Designing a minibinder against long polar fimbria protein A

The target was long polar fimbria protein A from Escherichia.

Target sequence: MEISFNGVGDADNSKLVSVSTEPGAATGVGIGIYDNTNTLVDLNTGKSATVLKEGQTVLYFTANYVSTKDAVTTGYGNAEVDFNLTYN

Starting binder sequence: MRTITVRIKMHGAGLTIPFVIDVDKDGRETIYLVVEVDGVEYVYLLVSPEDEDEDERYHEYEFYSNN

Folding the sequences together gives this model.
């Protein structure tokens, strides 16, 4: 099974998901998607792959803010990302 | 080869997004999306072995965090 991630990249760091730029939005941040090894998965180009076995497998991801500038302002962190799961 | 797209709309961050895949002895998959937001767990069925002809290849969910 492979998992890839697609969305609009941050202008300063294309590996991060872009946060909405509407009034009241947080600035100087993007959203990073991390796998179960706490490794950033590159947006649009990164893949997470695992071999499925009989029984249960858990693929763990977290979505967290990542600063992209020295100055960060508080606000809403609205973002959108597609998780694409490919399996047989 | 099969592909499922899950669109996640986030309002806030700090989301935990496990995919839980159960494979039976016949190699059939059951796939869940499990999202934890503000200490509340939401479970969604994405794939069932009973639905061999997948009616949905696209799922969309929206989550709000106090973050």
């Amino acid at each position: 099974m492979e998992i890839s991630f697609n969305g609009v990249g941050d202008a300063d760091n294309s590996k991060l998901v872009s946060v909405s730029t509407e009034p009241g939005a947080a600035t100087g941040v993007g959203i990073g998607i991390y796998d179960n090894t706490n490794t950033l998965v590159d947006l649009n180009t990164g893949k997470s792959a695992t071999v499925l076995k009989e029984g249960q497998t858990v693929l763990y991801f977290t979505a967290n803010y990542v600063s992209t500038k020295d100055a960060v302002t508080t606000g809403y962190g609205n973002a959108e990302v597609d998780f694409n799961l490919t399996y047989n | 080869m099969r592909t499922i797209t899950v669109r996640i709309k986030m309002h806030g961050a700090g989301l935990t997004i496990p995919f839980v895949i159960d494979v039976d002895k016949d190699g059939r998959e059951t796939i869940y999306l499990v999202v934890e937001v503000d200490g509340v767990e939401y479970v969604y069925l994405l794939v069932s072995p009973e639905d061999e002809d997948e009616d949905e290849r696209y799922h969309e969910y929206e989550f709000y965090s106090n973050n």

All structures and binding outcomes described here were predicted by computer, not measured.

The first mutant changed the binder's I to L at position 8 and K to R at position 25. With these substitutions in place, predicted binding was about the same as for the parent sequence, the best design so far. L8, in the binder's first strand, kept the backbone hydrogen bond to target V81 and the contact with target F83. R25, in a loop, formed a salt bridge with target E54, which lysine had only grazed, but this brought no net gain. Neither substitution was kept.

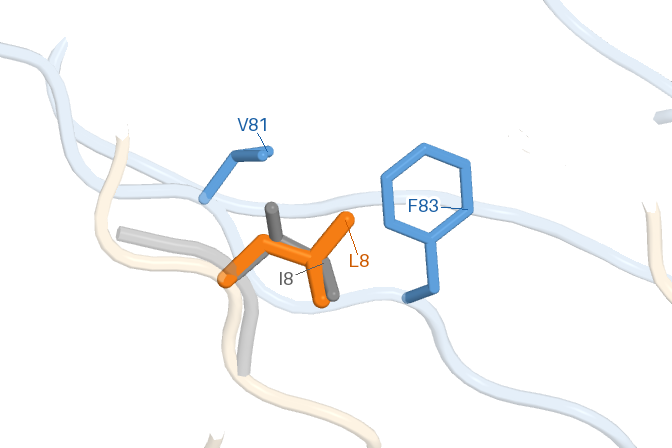
I to L at binder position 8 beside target V81 and F83, with the old side chain gray, the new one orange and target residues blue. Dashes in these pictures mark polar contacts in a single prediction; the text counts only contacts that most of the models share.

The mutant with V to R at position 6 and R to K at position 7 was predicted to bind less strongly, and was dropped. R6 kept its backbone pairing with target F83 but pressed a charged side chain against that hydrophobic residue, a plausible cost. K7 retained the salt bridges to target E80 and D82 while losing arginine's close packing with both.

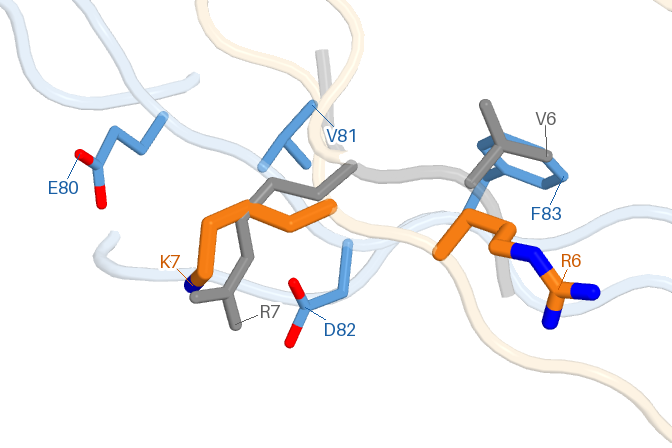
V to R at position 6 and R to K at position 7, with target E80, V81, D82 and F83.

R to K at position 7 together with K to R at position 9 appeared to have no effect on predicted binding. K7 still formed salt bridges with target E80 and D82, and R9 rested against E80 as lysine had. Either basic residue seemed acceptable at position 7, which cast suspicion on R6 in the previous mutant. The parent sequence stayed.

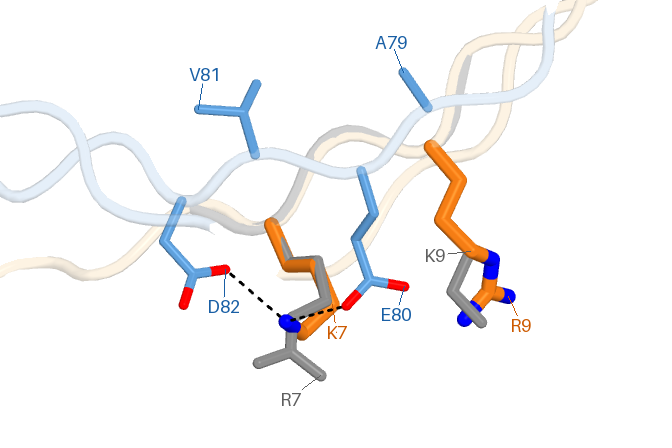
R to K at position 7 and K to R at position 9, with target A79, E80, V81 and D82.

Next came I to V at position 21 and E to K at position 29, and predicted binding was stronger than for the parent sequence. V21, in the second strand, lost touch with target L59 but kept target M1 and L52 and its backbone bond to T57. In the third strand, E29 had touched only target Y87, whereas K29 also reached L52 and hydrogen bonded to the backbone of N88. Lysine's long hydrocarbon stem and terminal amine suit such a mixed site, although neither substitution was tested alone. This mutant became the parent sequence.

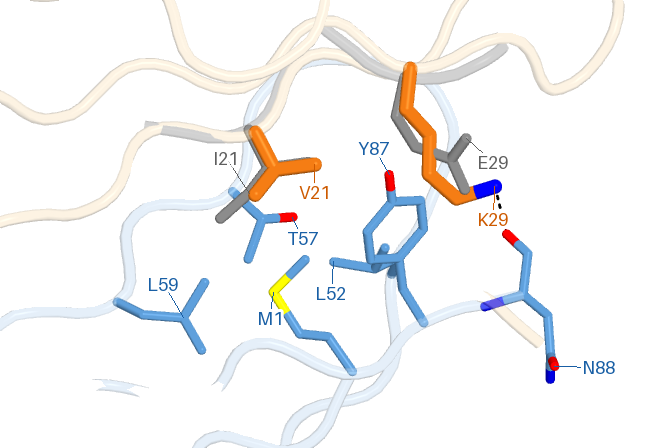
I to V at position 21 and E to K at position 29, with target M1, L52, T57, L59, Y87 and N88.

With V to I at position 6 and K to R at position 9, computed binding was weaker than for the parent sequence. I6 added contact with target L85, and R9 gained a salt bridge to target E80. However, binder R7 lost its own bridge to E80, so the arginines may have competed for it. The mutant was discarded.

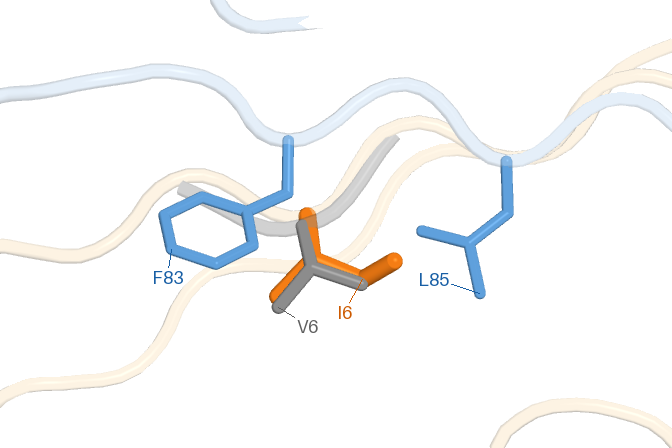
V to I at position 6, with target F83 and L85.

The mutant with F to Y at position 19 and D to P at position 22 was expected to bind far less strongly, and was rejected. No reliable complex was predicted. In the parent sequence, F19 lay among target I3, F61, F83 and L85, while D22 only brushed target G55 and Q56. Either a hydroxyl in that hydrophobic cluster or a proline distorting the second strand could have been responsible.

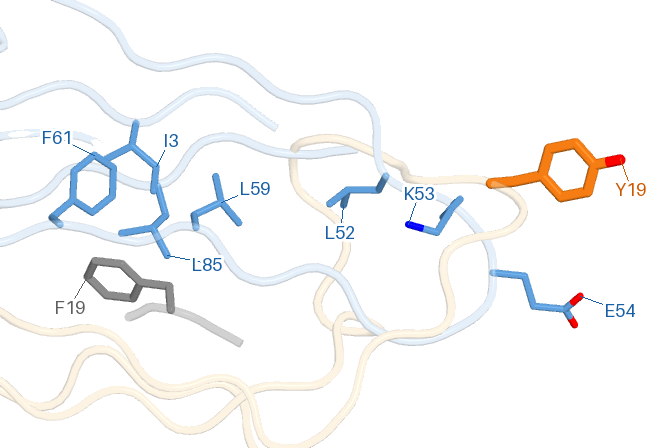
F to Y at position 19, laid onto the parent sequence's pose, with target I3, L59, F61 and L85 among the residues drawn.

I to L at position 4 with N to A at position 67 appeared to impair predicted binding. L4 contacted target L85 just as isoleucine had, though leucine generally favors strands less. At the binder's C terminus, A67 lost the hydrogen bond that N67 had made with target Y65. The effects could not be separated, and both substitutions were dropped.

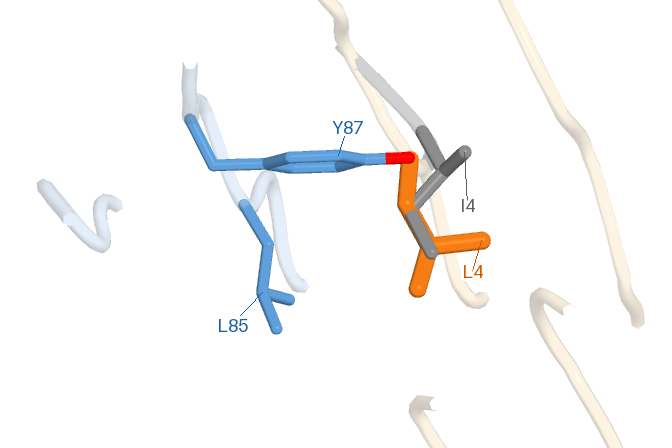
I to L at position 4, with target L85 and Y87.

For K to H at position 9, the prediction was weaker binding than for the parent sequence. Lysine had scarcely reached target A79 and E80, whereas histidine hydrogen bonded to E80. Meanwhile, binder R7 lost its salt bridge to E80, and binder E60 came close to that like charge. The new bond seemed a poor trade, and K9 stayed.

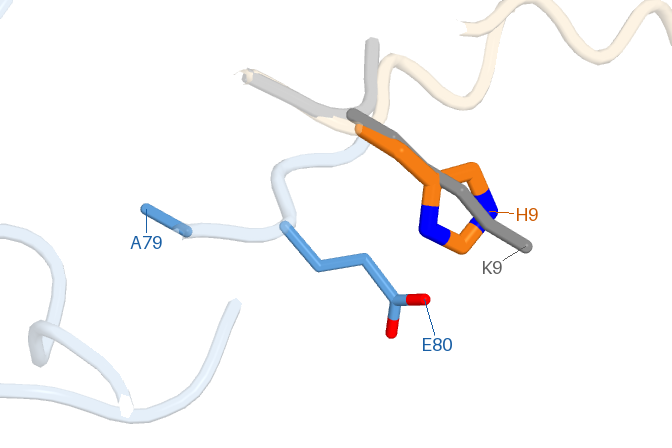
K to H at position 9, with target A79 and E80.

With I to K at position 31 in place, predicted binding was far weaker than for the parent sequence, and the binder could not be placed with confidence. Binder I31, in the third strand, had rested against target Y87. Lysine probably put a charge where hydrophobic packing was needed, against the target or within the binder's own fold. Isoleucine was retained.

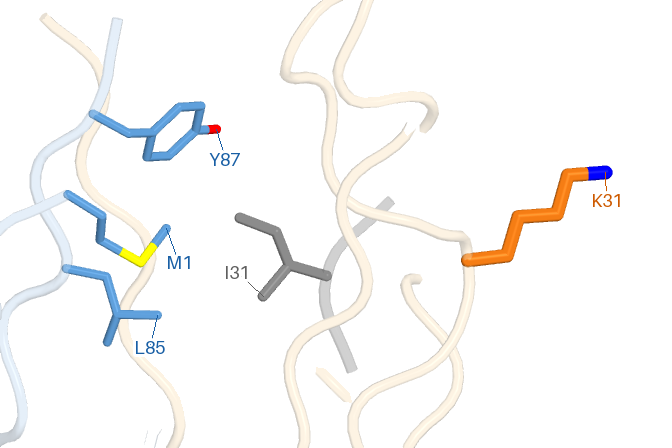
I to K at position 31, laid onto the parent sequence's pose, with target M1, L85 and Y87.

The mutant with A to I at position 13 and V to N at position 23 was predicted to bind less strongly. In the loop between the first two strands, A13 had fitted against target N64 and Y65, but the bulkier I13 only skimmed Y65 and G77. N23 kept the backbone bond to target G55 but exchanged valine's packing against L52, K53 and E54 for a hydrogen bond to the K53 backbone. Lost packing at either site could explain the result, and neither substitution was kept.

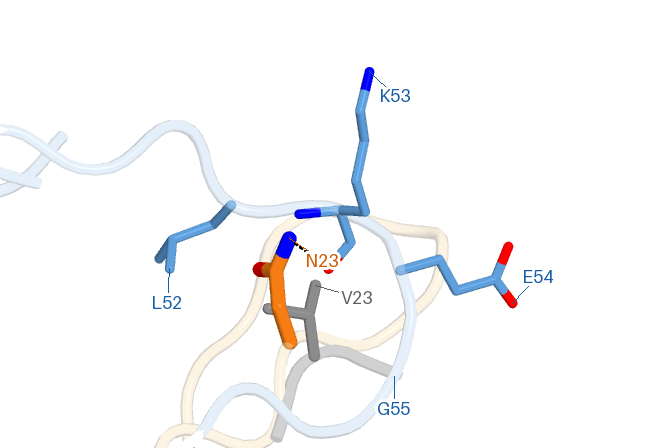
V to N at position 23, with target L52, K53, E54 and G55.

F to Y at position 19, this time alone, appeared to leave predicted binding unchanged. Tyrosine lost contact with target I3 but preserved the backbone bond to L59 and the packing with F61, F83 and L85. Since the hydroxyl was tolerated, P22 became the likelier cause of the earlier large drop. The parent sequence kept F19.

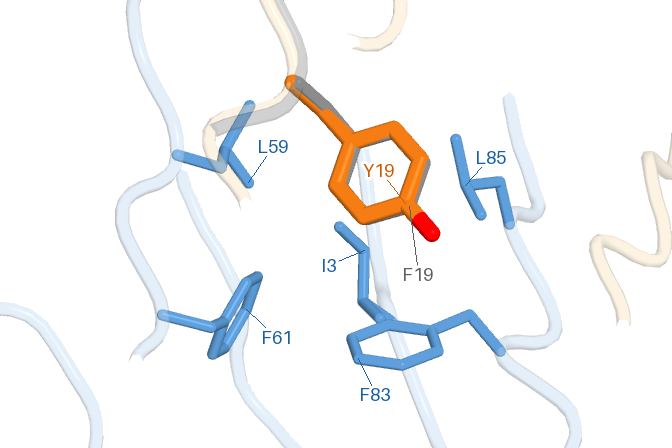
F to Y at position 19, with target I3, L59, F61, F83 and L85.

I to L at position 17 with V to N at position 21 gave far weaker predicted binding than the parent sequence, with no trustworthy arrangement of the complex. I17 had lain against target F61 and F83, and V21 against target M1 and L52. Polar asparagine, a poor strand former, seemed the more disruptive substitution, but this was not isolated. Both were rejected.

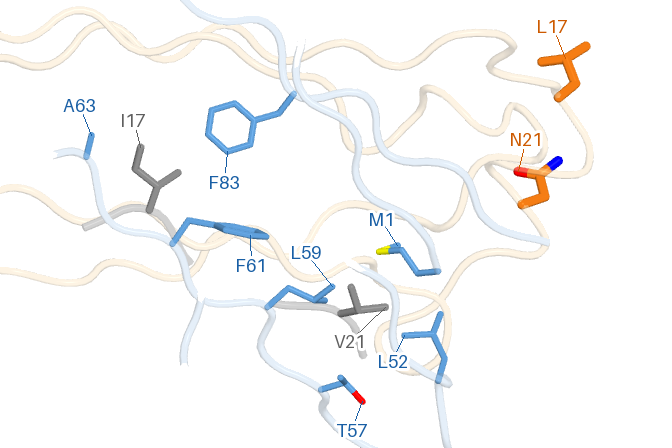
I to L at position 17 and V to N at position 21, laid onto the parent sequence's pose, with target M1, L52, F61 and F83 among the residues drawn.

With T to P at position 16, computed binding was weaker than for the parent sequence. Proline still touched target Y60, but farther along the strand binder F19 lost target I3 and binder V20 lost target V58. The rigid ring may have bent the second strand slightly. Threonine stayed.

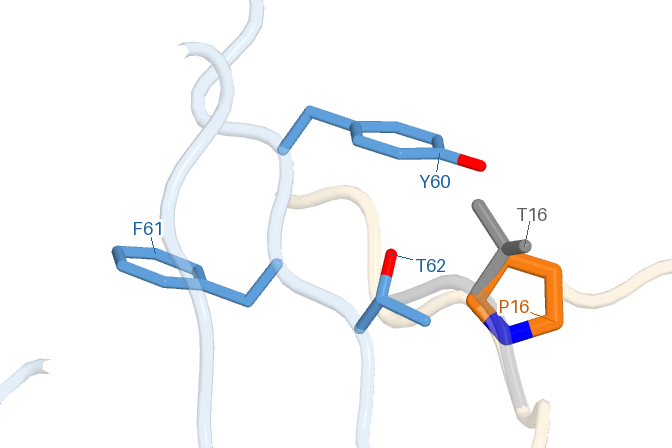
T to P at position 16, with target Y60, F61 and T62.

The mutant with F to L at position 19 was expected to bind less strongly, and was set aside. Leucine touched target L59, F83 and L85 but no longer reached I3 or F61. Because tyrosine had kept F61 and been tolerated, this site seemed to need a large aromatic ring, and hydrophobicity alone was not enough.

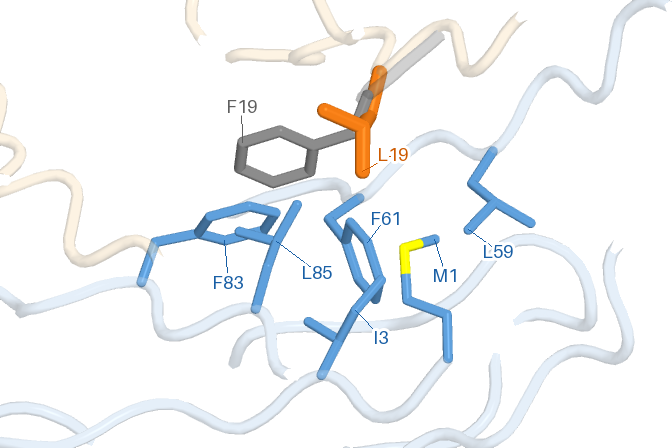
F to L at position 19, with target I3, L59, F61, F83 and L85.

V to I at position 6, now alone, appeared to impair predicted binding. Isoleucine kept the backbone bond to target F83 and again reached L85, while binder I17 and F19 lost target F61 and I3, respectively. Those losses also occurred with tolerated Y19, so they explained little. Still, every mutant with a larger residue here had fared worse, suggesting limited room, and valine stayed.

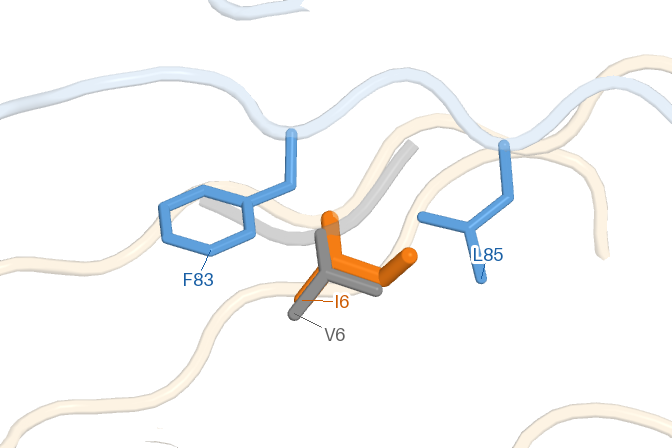
V to I at position 6, with target F83 and L85.

For P to L at position 18, the prediction was stronger binding than for the parent sequence. Proline had touched only target Y60, whereas leucine spanned V58 and Y60, and binder D22 gained a hydrogen bond to target Q56. Wider hydrophobic coverage and a more regular strand without proline could both have helped. This mutant became the parent sequence.

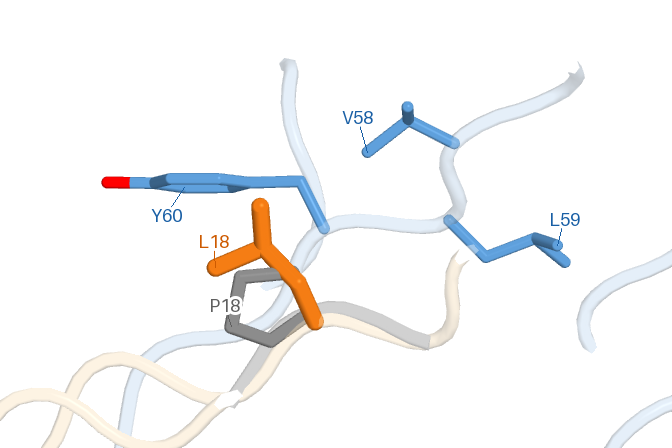
P to L at position 18, with target V58, L59 and Y60.

With L to R at position 18 and K to E at position 25, predicted binding was about the same as for the parent sequence. Arginine also covered target V58 and Y60, presumably with its long stem, so reach may have mattered more than a purely hydrophobic side chain. E25 replaced lysine's packing against target E54 with a hydrogen bond from its backbone, while bringing like charges together. Neither substitution was kept.

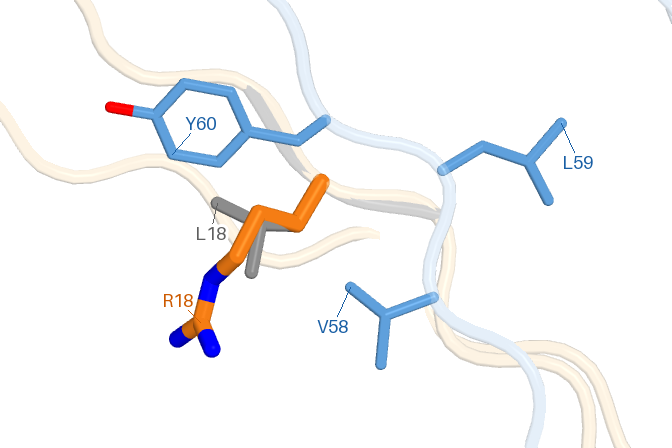
L to R at position 18, with target V58, L59 and Y60.

The best design therefore carried P to L at position 18, I to V at position 21 and E to K at position 29. Its interface was modelled with confidence, and it was predicted to bind far more strongly than the starting binder.

Final binder sequence: MRTITVRIKMHGAGLTILFVVDVDKDGRKTIYLVVEVDGVEYVYLLVSPEDEDEDERYHEYEFYSNN

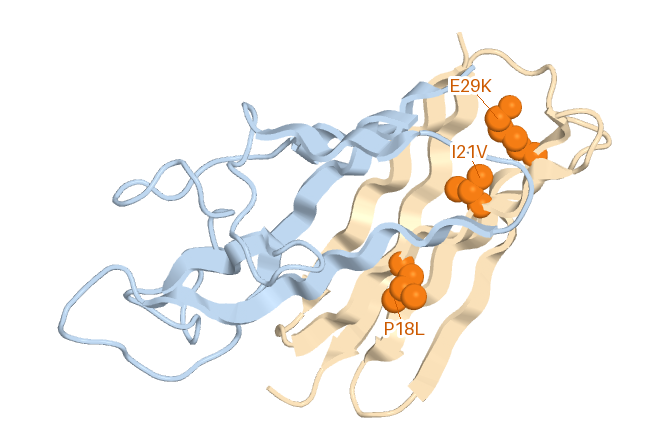
The final complex, with the target pale blue, the binder pale orange and the side chains that differ from the start as orange spheres.

Overall, the predictions favored a binder whose first strand paired with the target backbone from A79 to Y87 and whose second paired from G55 to A63. They favored hydrophobic side chains along these strands: valine at binder position 6, isoleucine or leucine at 8, isoleucine at 17 and an aromatic ring at 19 near target F83, with valine at 21 against target M1 and L52. Binder position 18 suited a side chain long enough to cover target V58 and Y60, and position 7 a basic residue for target E80 and D82. Near target Y87, the best design had lysine at 29 and isoleucine at 31.

The predictions disfavored larger residues at binder position 6, histidine at 9, leucine at 19, lysine at 31 and proline in the second strand. With less certainty, because they were tested only in pairs, they also argued against bulk at 13 and asparagine at 21 or 23.